# Side-chain substitutions in a minibinder against a YceI-like protein

The starting design is a helical minibinder of 94 residues, and the model finds no reliable position for it on its target, a lipid/polyisoprenoid-binding YceI-like domain-containing protein from Actinomycetes.

Target sequence: METRQDHDPAAARTPGPGRYEIDTAASALGFTTRHFFGLLPVRGTFTVGAGTVDVVEPLAASSAHAEIDAGSFSTGNRARDKTVRSPAFLDTARYPVMTYDADGVEEAADGTWRITGTLTVAGAARPLALEVHERNVGQGEFTVWAAADVDRREFGVTASPGMTGRRLRVELRVRCVRV

Starting design: NEKLAEFKKNFYEFASRLSSMKESGEYDLEELKELQKMQKHLQKQLAALYNSVSSSSSSDDEDNEDLLDELKEYFAALDELKKQIEDAFEKVSQ

All structures and effects described here come from computation, and none was measured experimentally. Each variant is compared with the parent sequence, the best design up to that point. All substitutions are in the binder.

## 1. L81V

L81V, in helix 3, is predicted to leave binding essentially unchanged. Neither leucine nor the smaller valine gives a dependable docking arrangement, so there are no contacts to compare. The starting design remains the parent sequence.

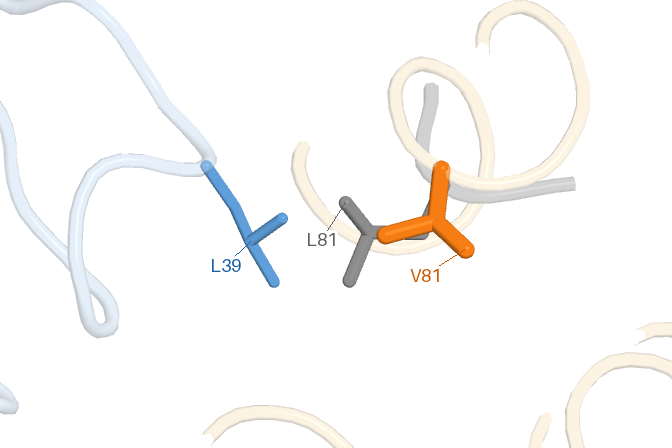
L81V is shown near target Leu39, with the old side chain in gray, the new one in orange and the target in blue. Dashes in these pictures mark polar contacts in a single prediction; the discussion ignores those that don't recur across predictions.

## 2. E73D/E80A

E73D/E80A, both in helix 3, is predicted to strengthen binding and becomes the parent sequence. A defined interface now appears. Asp73 packs against target Phe36 and Leu40, hydrogen bonds to Asn77 and forms a salt bridge with Arg80. Ala80 of the binder rests on target Leu39.

The shorter acid may place its charge better among the polar partners, while alanine removes a charge beside a hydrophobic residue. The two contributions cannot be separated here.

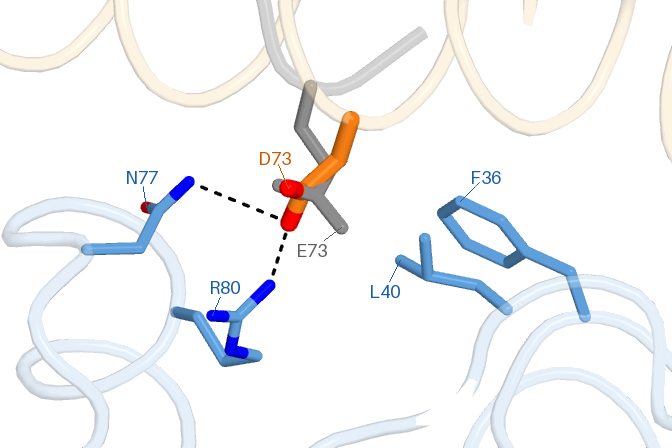
E73D is shown with target Phe36, Leu40, Asn77 and Arg80.

## 3. E70M

Predicted affinity holds steady with E70M in helix 3. Glu70 only grazes target Asn77 and Ala79, and methionine only grazes Ala79. The position seems too peripheral for its charge to matter, and the parent sequence is retained.

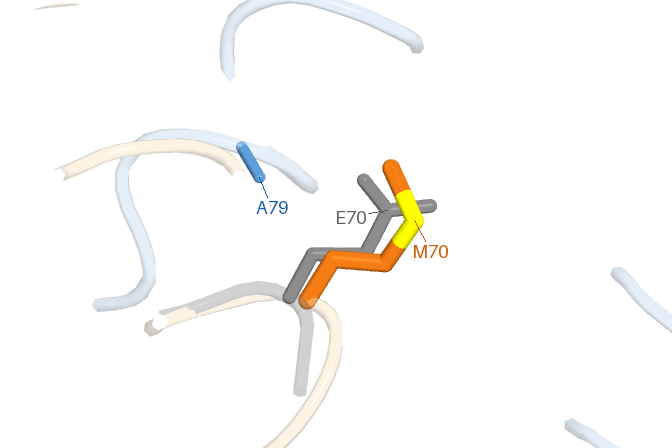
E70M is shown with target Ala79.

## 4. E70W/Y74W

E70W/Y74W is predicted to weaken binding and is dropped. In the parent sequence, helix 3 residue Tyr74 packs against target Phe36 and Met163, while Glu70 makes only marginal contact. With both tryptophans, the binder has no reliable placement. The bulky indole rings may crowd the interface, although either could be responsible.

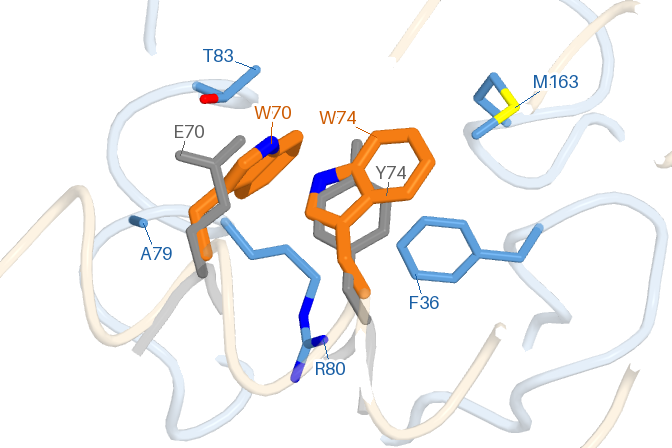
Y74W and E70W are shown with target Phe36, Ala79, Arg80, Thr83 and Met163.

## 5. D69T/D73V

With D69T/D73V, predicted affinity decreases sharply, and the variant is rejected. The binder no longer docks in a defined way. In the parent sequence, Asp69 hydrogen bonds through its backbone to target Asn77 and also bonds to the backbone of Arg78, while Asp73 engages Asn77 and Arg80.

Valine cannot reproduce those polar side-chain contacts. Both new residues are also β-branched, which tends to destabilize helices and may unsettle helix 3.

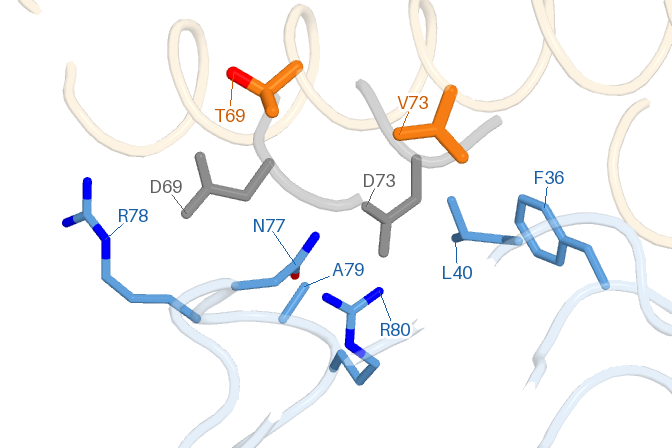
D73V and D69T are shown with target Phe36, Leu40, Asn77, Arg78, Ala79 and Arg80.

## 6. D69A

D69A is predicted to boost binding and is carried forward. Alanine gives up the hydrogen bond to the backbone of target Arg78 but keeps its own backbone bond to Asn77. The carboxylate is thus dispensable. A small, helix-favoring residue plausibly fits this close approach without the cost of desolvating a charge. This also suggests that losing Asp69 does not itself explain variant 5.

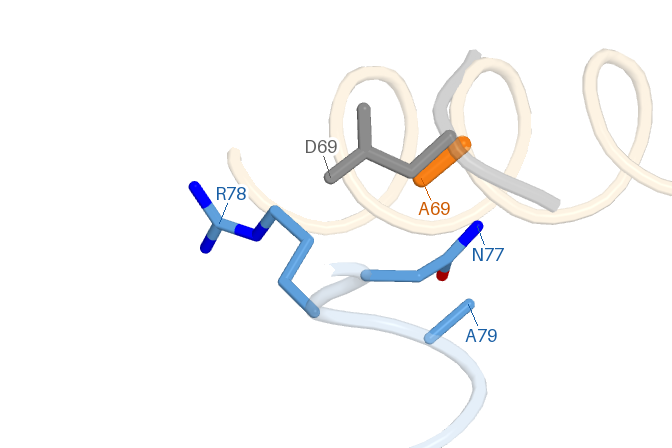
D69A is shown with target Asn77, Arg78 and Ala79.

## 7. L18Y/E65L

Predicted affinity increases with L18Y/E65L, which becomes the parent sequence. In helix 3, Leu65 keeps the packing that Glu65 made against target Arg78 but loses the salt bridge. Position 18, in helix 1, has no persistent target contact as either residue.

Leucine may suit the aliphatic stretch of the arginine side chain, or Tyr18 may act through the binder's fold. The contacts alone do not account for the gain.

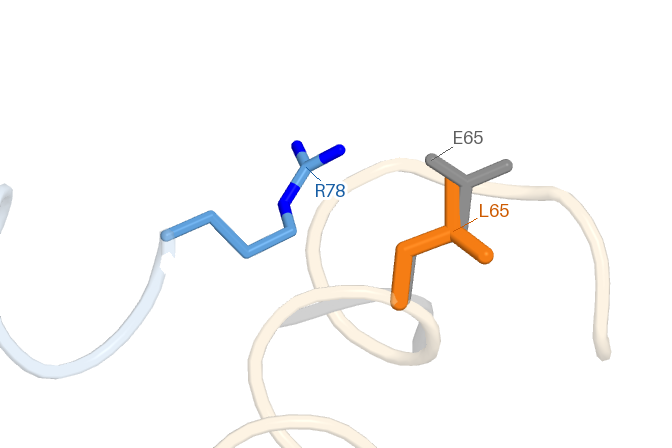
E65L is shown with target Arg78.

## 8. F14A/K22R

F14A/K22R, both in helix 1, is predicted to strengthen binding, and both substitutions are kept. Lys22 has no lasting contact with the target, whereas Arg22 hydrogen bonds to the backbone of target Phe37. The longer reach and multiple donors of arginine suit an exposed loop backbone. Position 14 stays off the interface, but an indirect contribution from Ala14 cannot be excluded.

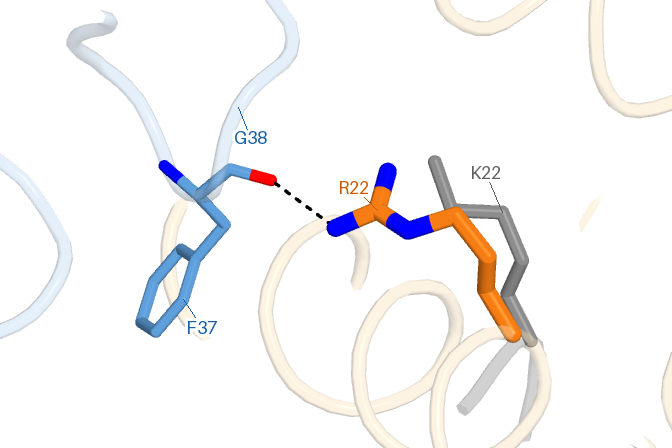
K22R is shown with target Phe37 and Gly38.

## 9. A69D/D73E

A69D/D73E, which restores two starting residues, is predicted to diminish binding greatly and is discarded. Glu73 keeps the salt bridge to target Arg80 and the packing on Phe36 and Leu40, but it now packs against Asn77 without a hydrogen bond. Asp69 retains the backbone bond to Asn77. The packing that Ala69 makes on target Arg78 in this parent sequence disappears, as does that of Leu65.

Two larger side chains may shift helix 3 away from its preferred seat. Preserving the charge at position 73 is not enough in this combination.

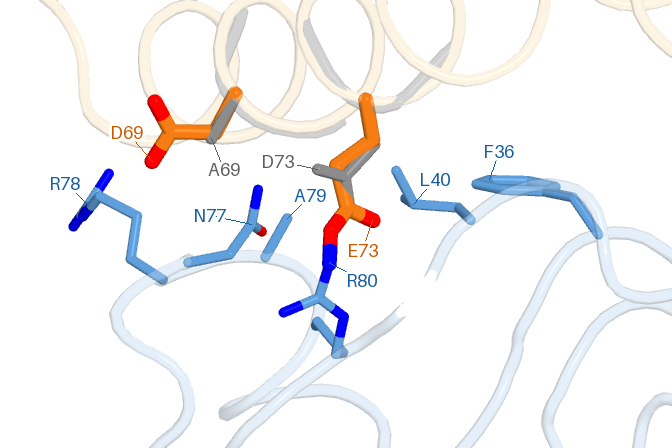
D73E and A69D are shown with target Phe36, Leu40, Asn77, Arg78, Ala79 and Arg80.

## 10. S19A/E70M

S19A/E70M has no appreciable effect on predicted affinity and is not adopted. In helix 1, alanine packs on target Phe37 as Ser19 does, suggesting that the hydroxyl is unnecessary. Position 70 again only brushes target Ala79.

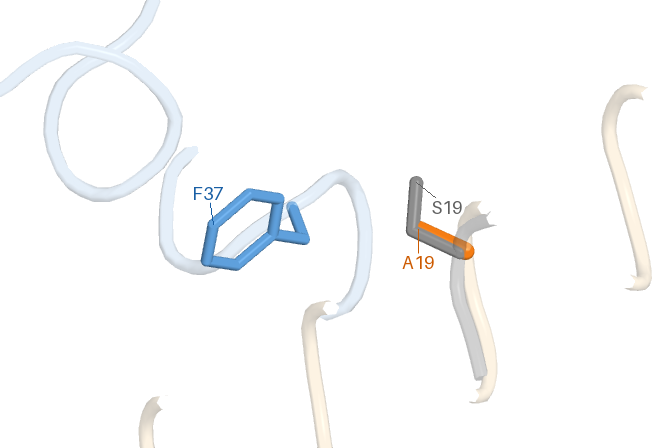
S19A is shown with target Phe37.

## 11. Y12K/S19A

Y12K/S19A is predicted to bind about as well as the parent sequence, which stays in place. Lys12, in helix 1, packs on target Phe37 and Met163 as tyrosine does, and Ala19 maintains its contact with Phe37. The methylene chain of lysine can probably stand in for the ring while its charge points toward solvent.

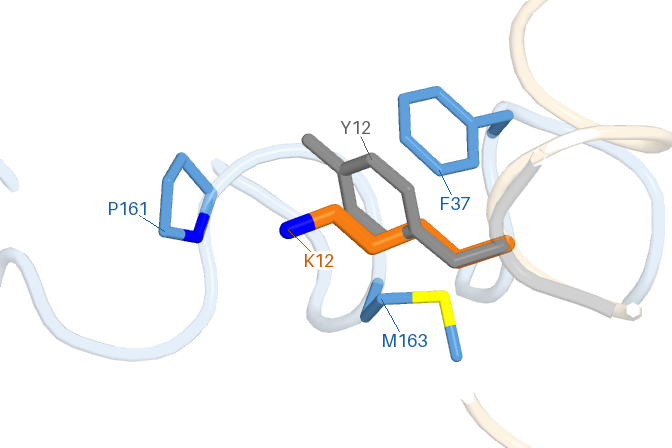
Y12K is shown with target Phe37, Pro161 and Met163.

## 12. Y12K/A47D

Predicted affinity is also level for Y12K/A47D, so neither substitution is kept. Lys12 again preserves the packing on target Phe37 and Met163. Position 47, in helix 2, has no persistent target contact as alanine or aspartate, consistent with its tolerance of a charge.

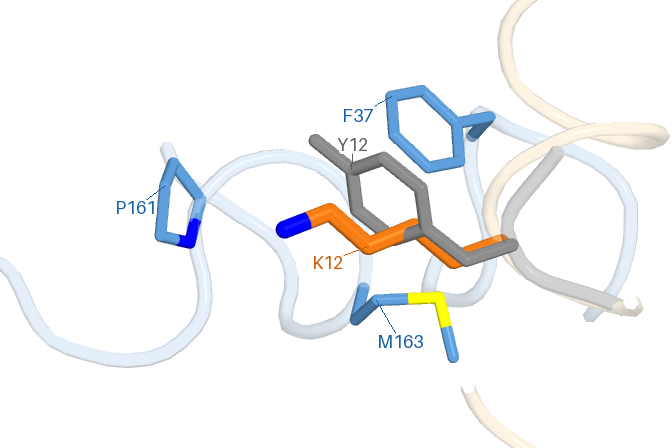
Y12K is shown with target Phe37, Pro161 and Met163.

## 13. R22F/A69I

R22F/A69I is predicted to weaken binding substantially and is rejected. Phe22 cannot donate the hydrogen bond to the target Phe37 backbone and makes no lasting contact in its place. Ile69 packs on target Asn77 but loses the backbone bond to it and the packing on Arg78.

The changes spread along helix 3. Leu65 leaves target Arg78, and Asp73 loses contact with target Phe36. Asp66 loses its salt bridge to target Lys82 and gains packing on Arg78. This pattern suggests that the bulky isoleucine displaces the helix, though the loss of Arg22 may share the cost.

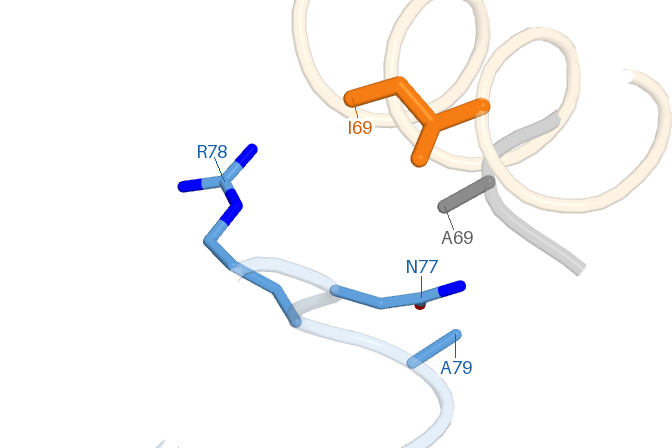
A69I is shown with target Asn77, Arg78 and Ala79.

## 14. S58D

S58D leaves predicted affinity about where it was and is not retained. This loop position has no steady contact with the target as either residue, so the added charge has no evident partner there.

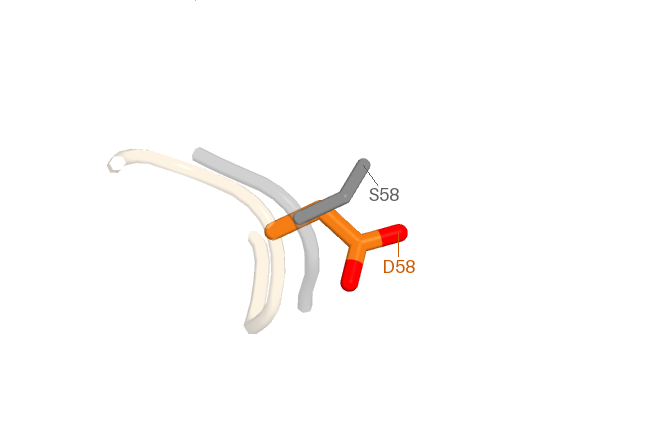
S58D is shown, with no target residue close enough to be drawn.

## 15. A77R

Predicted affinity decreases steeply with A77R, and the parent sequence stands. Binder Ala77, in helix 3, packs on target Phe36, whereas the arginine variant cannot be placed reliably. A long, charged side chain probably does not fit where a methyl group meets the aromatic ring.

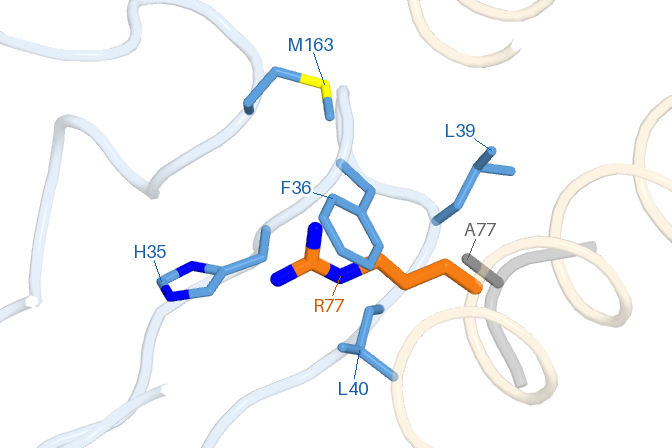
A77R is laid onto the earlier design's pose and shown with target His35, Phe36, Leu39, Leu40 and Met163.

## 16. E26K/F89I

E26K/F89I is predicted to be neutral for binding and is not carried forward. Neither loop position 26 nor helix 3 position 89 touches the target consistently before or after substitution, which likely explains the lack of effect.

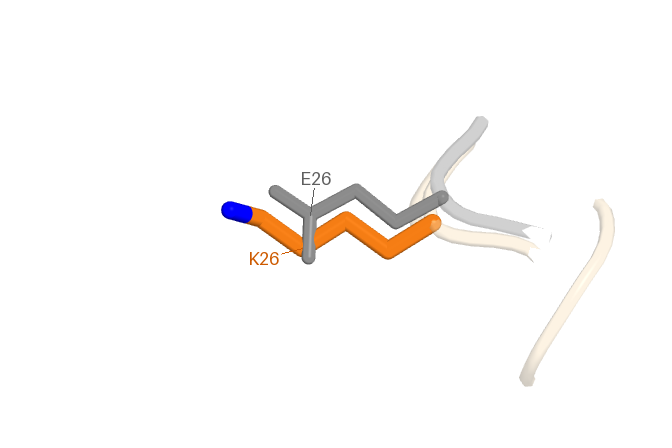
E26K is shown, with no target residue close enough to be drawn.

## Final design and target preferences

The best design is variant 8, which carries F14A/L18Y/K22R/E65L/D69A/E73D/E80A. It is predicted to bind far more strongly than the starting design, through a confidently modelled interface.

Final design: NEKLAEFKKNFYEAASRYSSMRESGEYDLEELKELQKMQKHLQKQLAALYNSVSSSSSSDDEDNLDLLAELKDYFAALDALKKQIEDAFEKVSQ

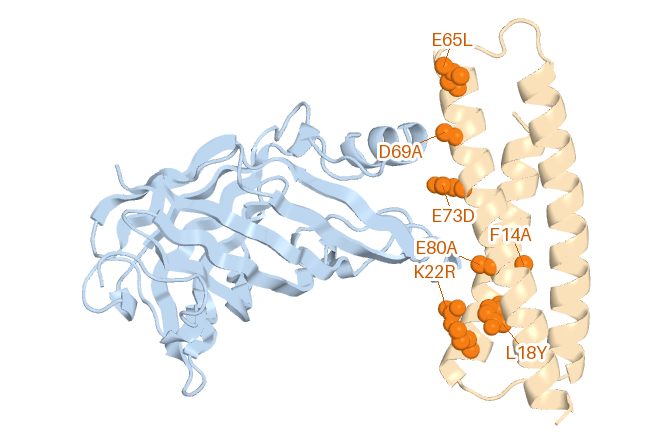
The final complex is shown with the target in pale blue, the binder in pale orange and the side chains that differ from the start as orange spheres.

The predictions favor a binder that covers the target's hydrophobic patch of Phe36, Phe37, Leu39, Leu40 and Met163 and complements the polar stretch from Asn77 to Lys82.

Helix 3 carries much of the interface. A short acid at position 73 is favored, with Asp73 engaging both Asn77 and Arg80 of the target. Small residues suit the close approaches: Ala69 at target Asn77 and Arg78, Ala77 at Phe36, and Ala80 at Leu39. Tyr74 packs on target Phe36 and Met163, and Leu81 on Leu39. Leu65 lies against target Arg78, which forms salt bridges with binder Glu62 and Asp66, and Asp66 also reaches target Lys82.

Helix 1 covers target Phe37 with Tyr12, Ala15, Ser16 and Ser19, while Phe11 packs on Phe36 and Met163. A long hydrogen-bond donor such as Arg22 suits the Phe37 backbone. Lysine at 12, alanine at 19 and methionine at 70 are tolerated without a predicted gain.

The predictions argue against arginine at binder position 77 and aspartate at 69. They also disfavor the combinations containing β-branched residues at 69, valine or glutamate at 73, phenylalanine at 22, or tryptophans at 70 and 74, although the individual costs of those substitutions are unresolved.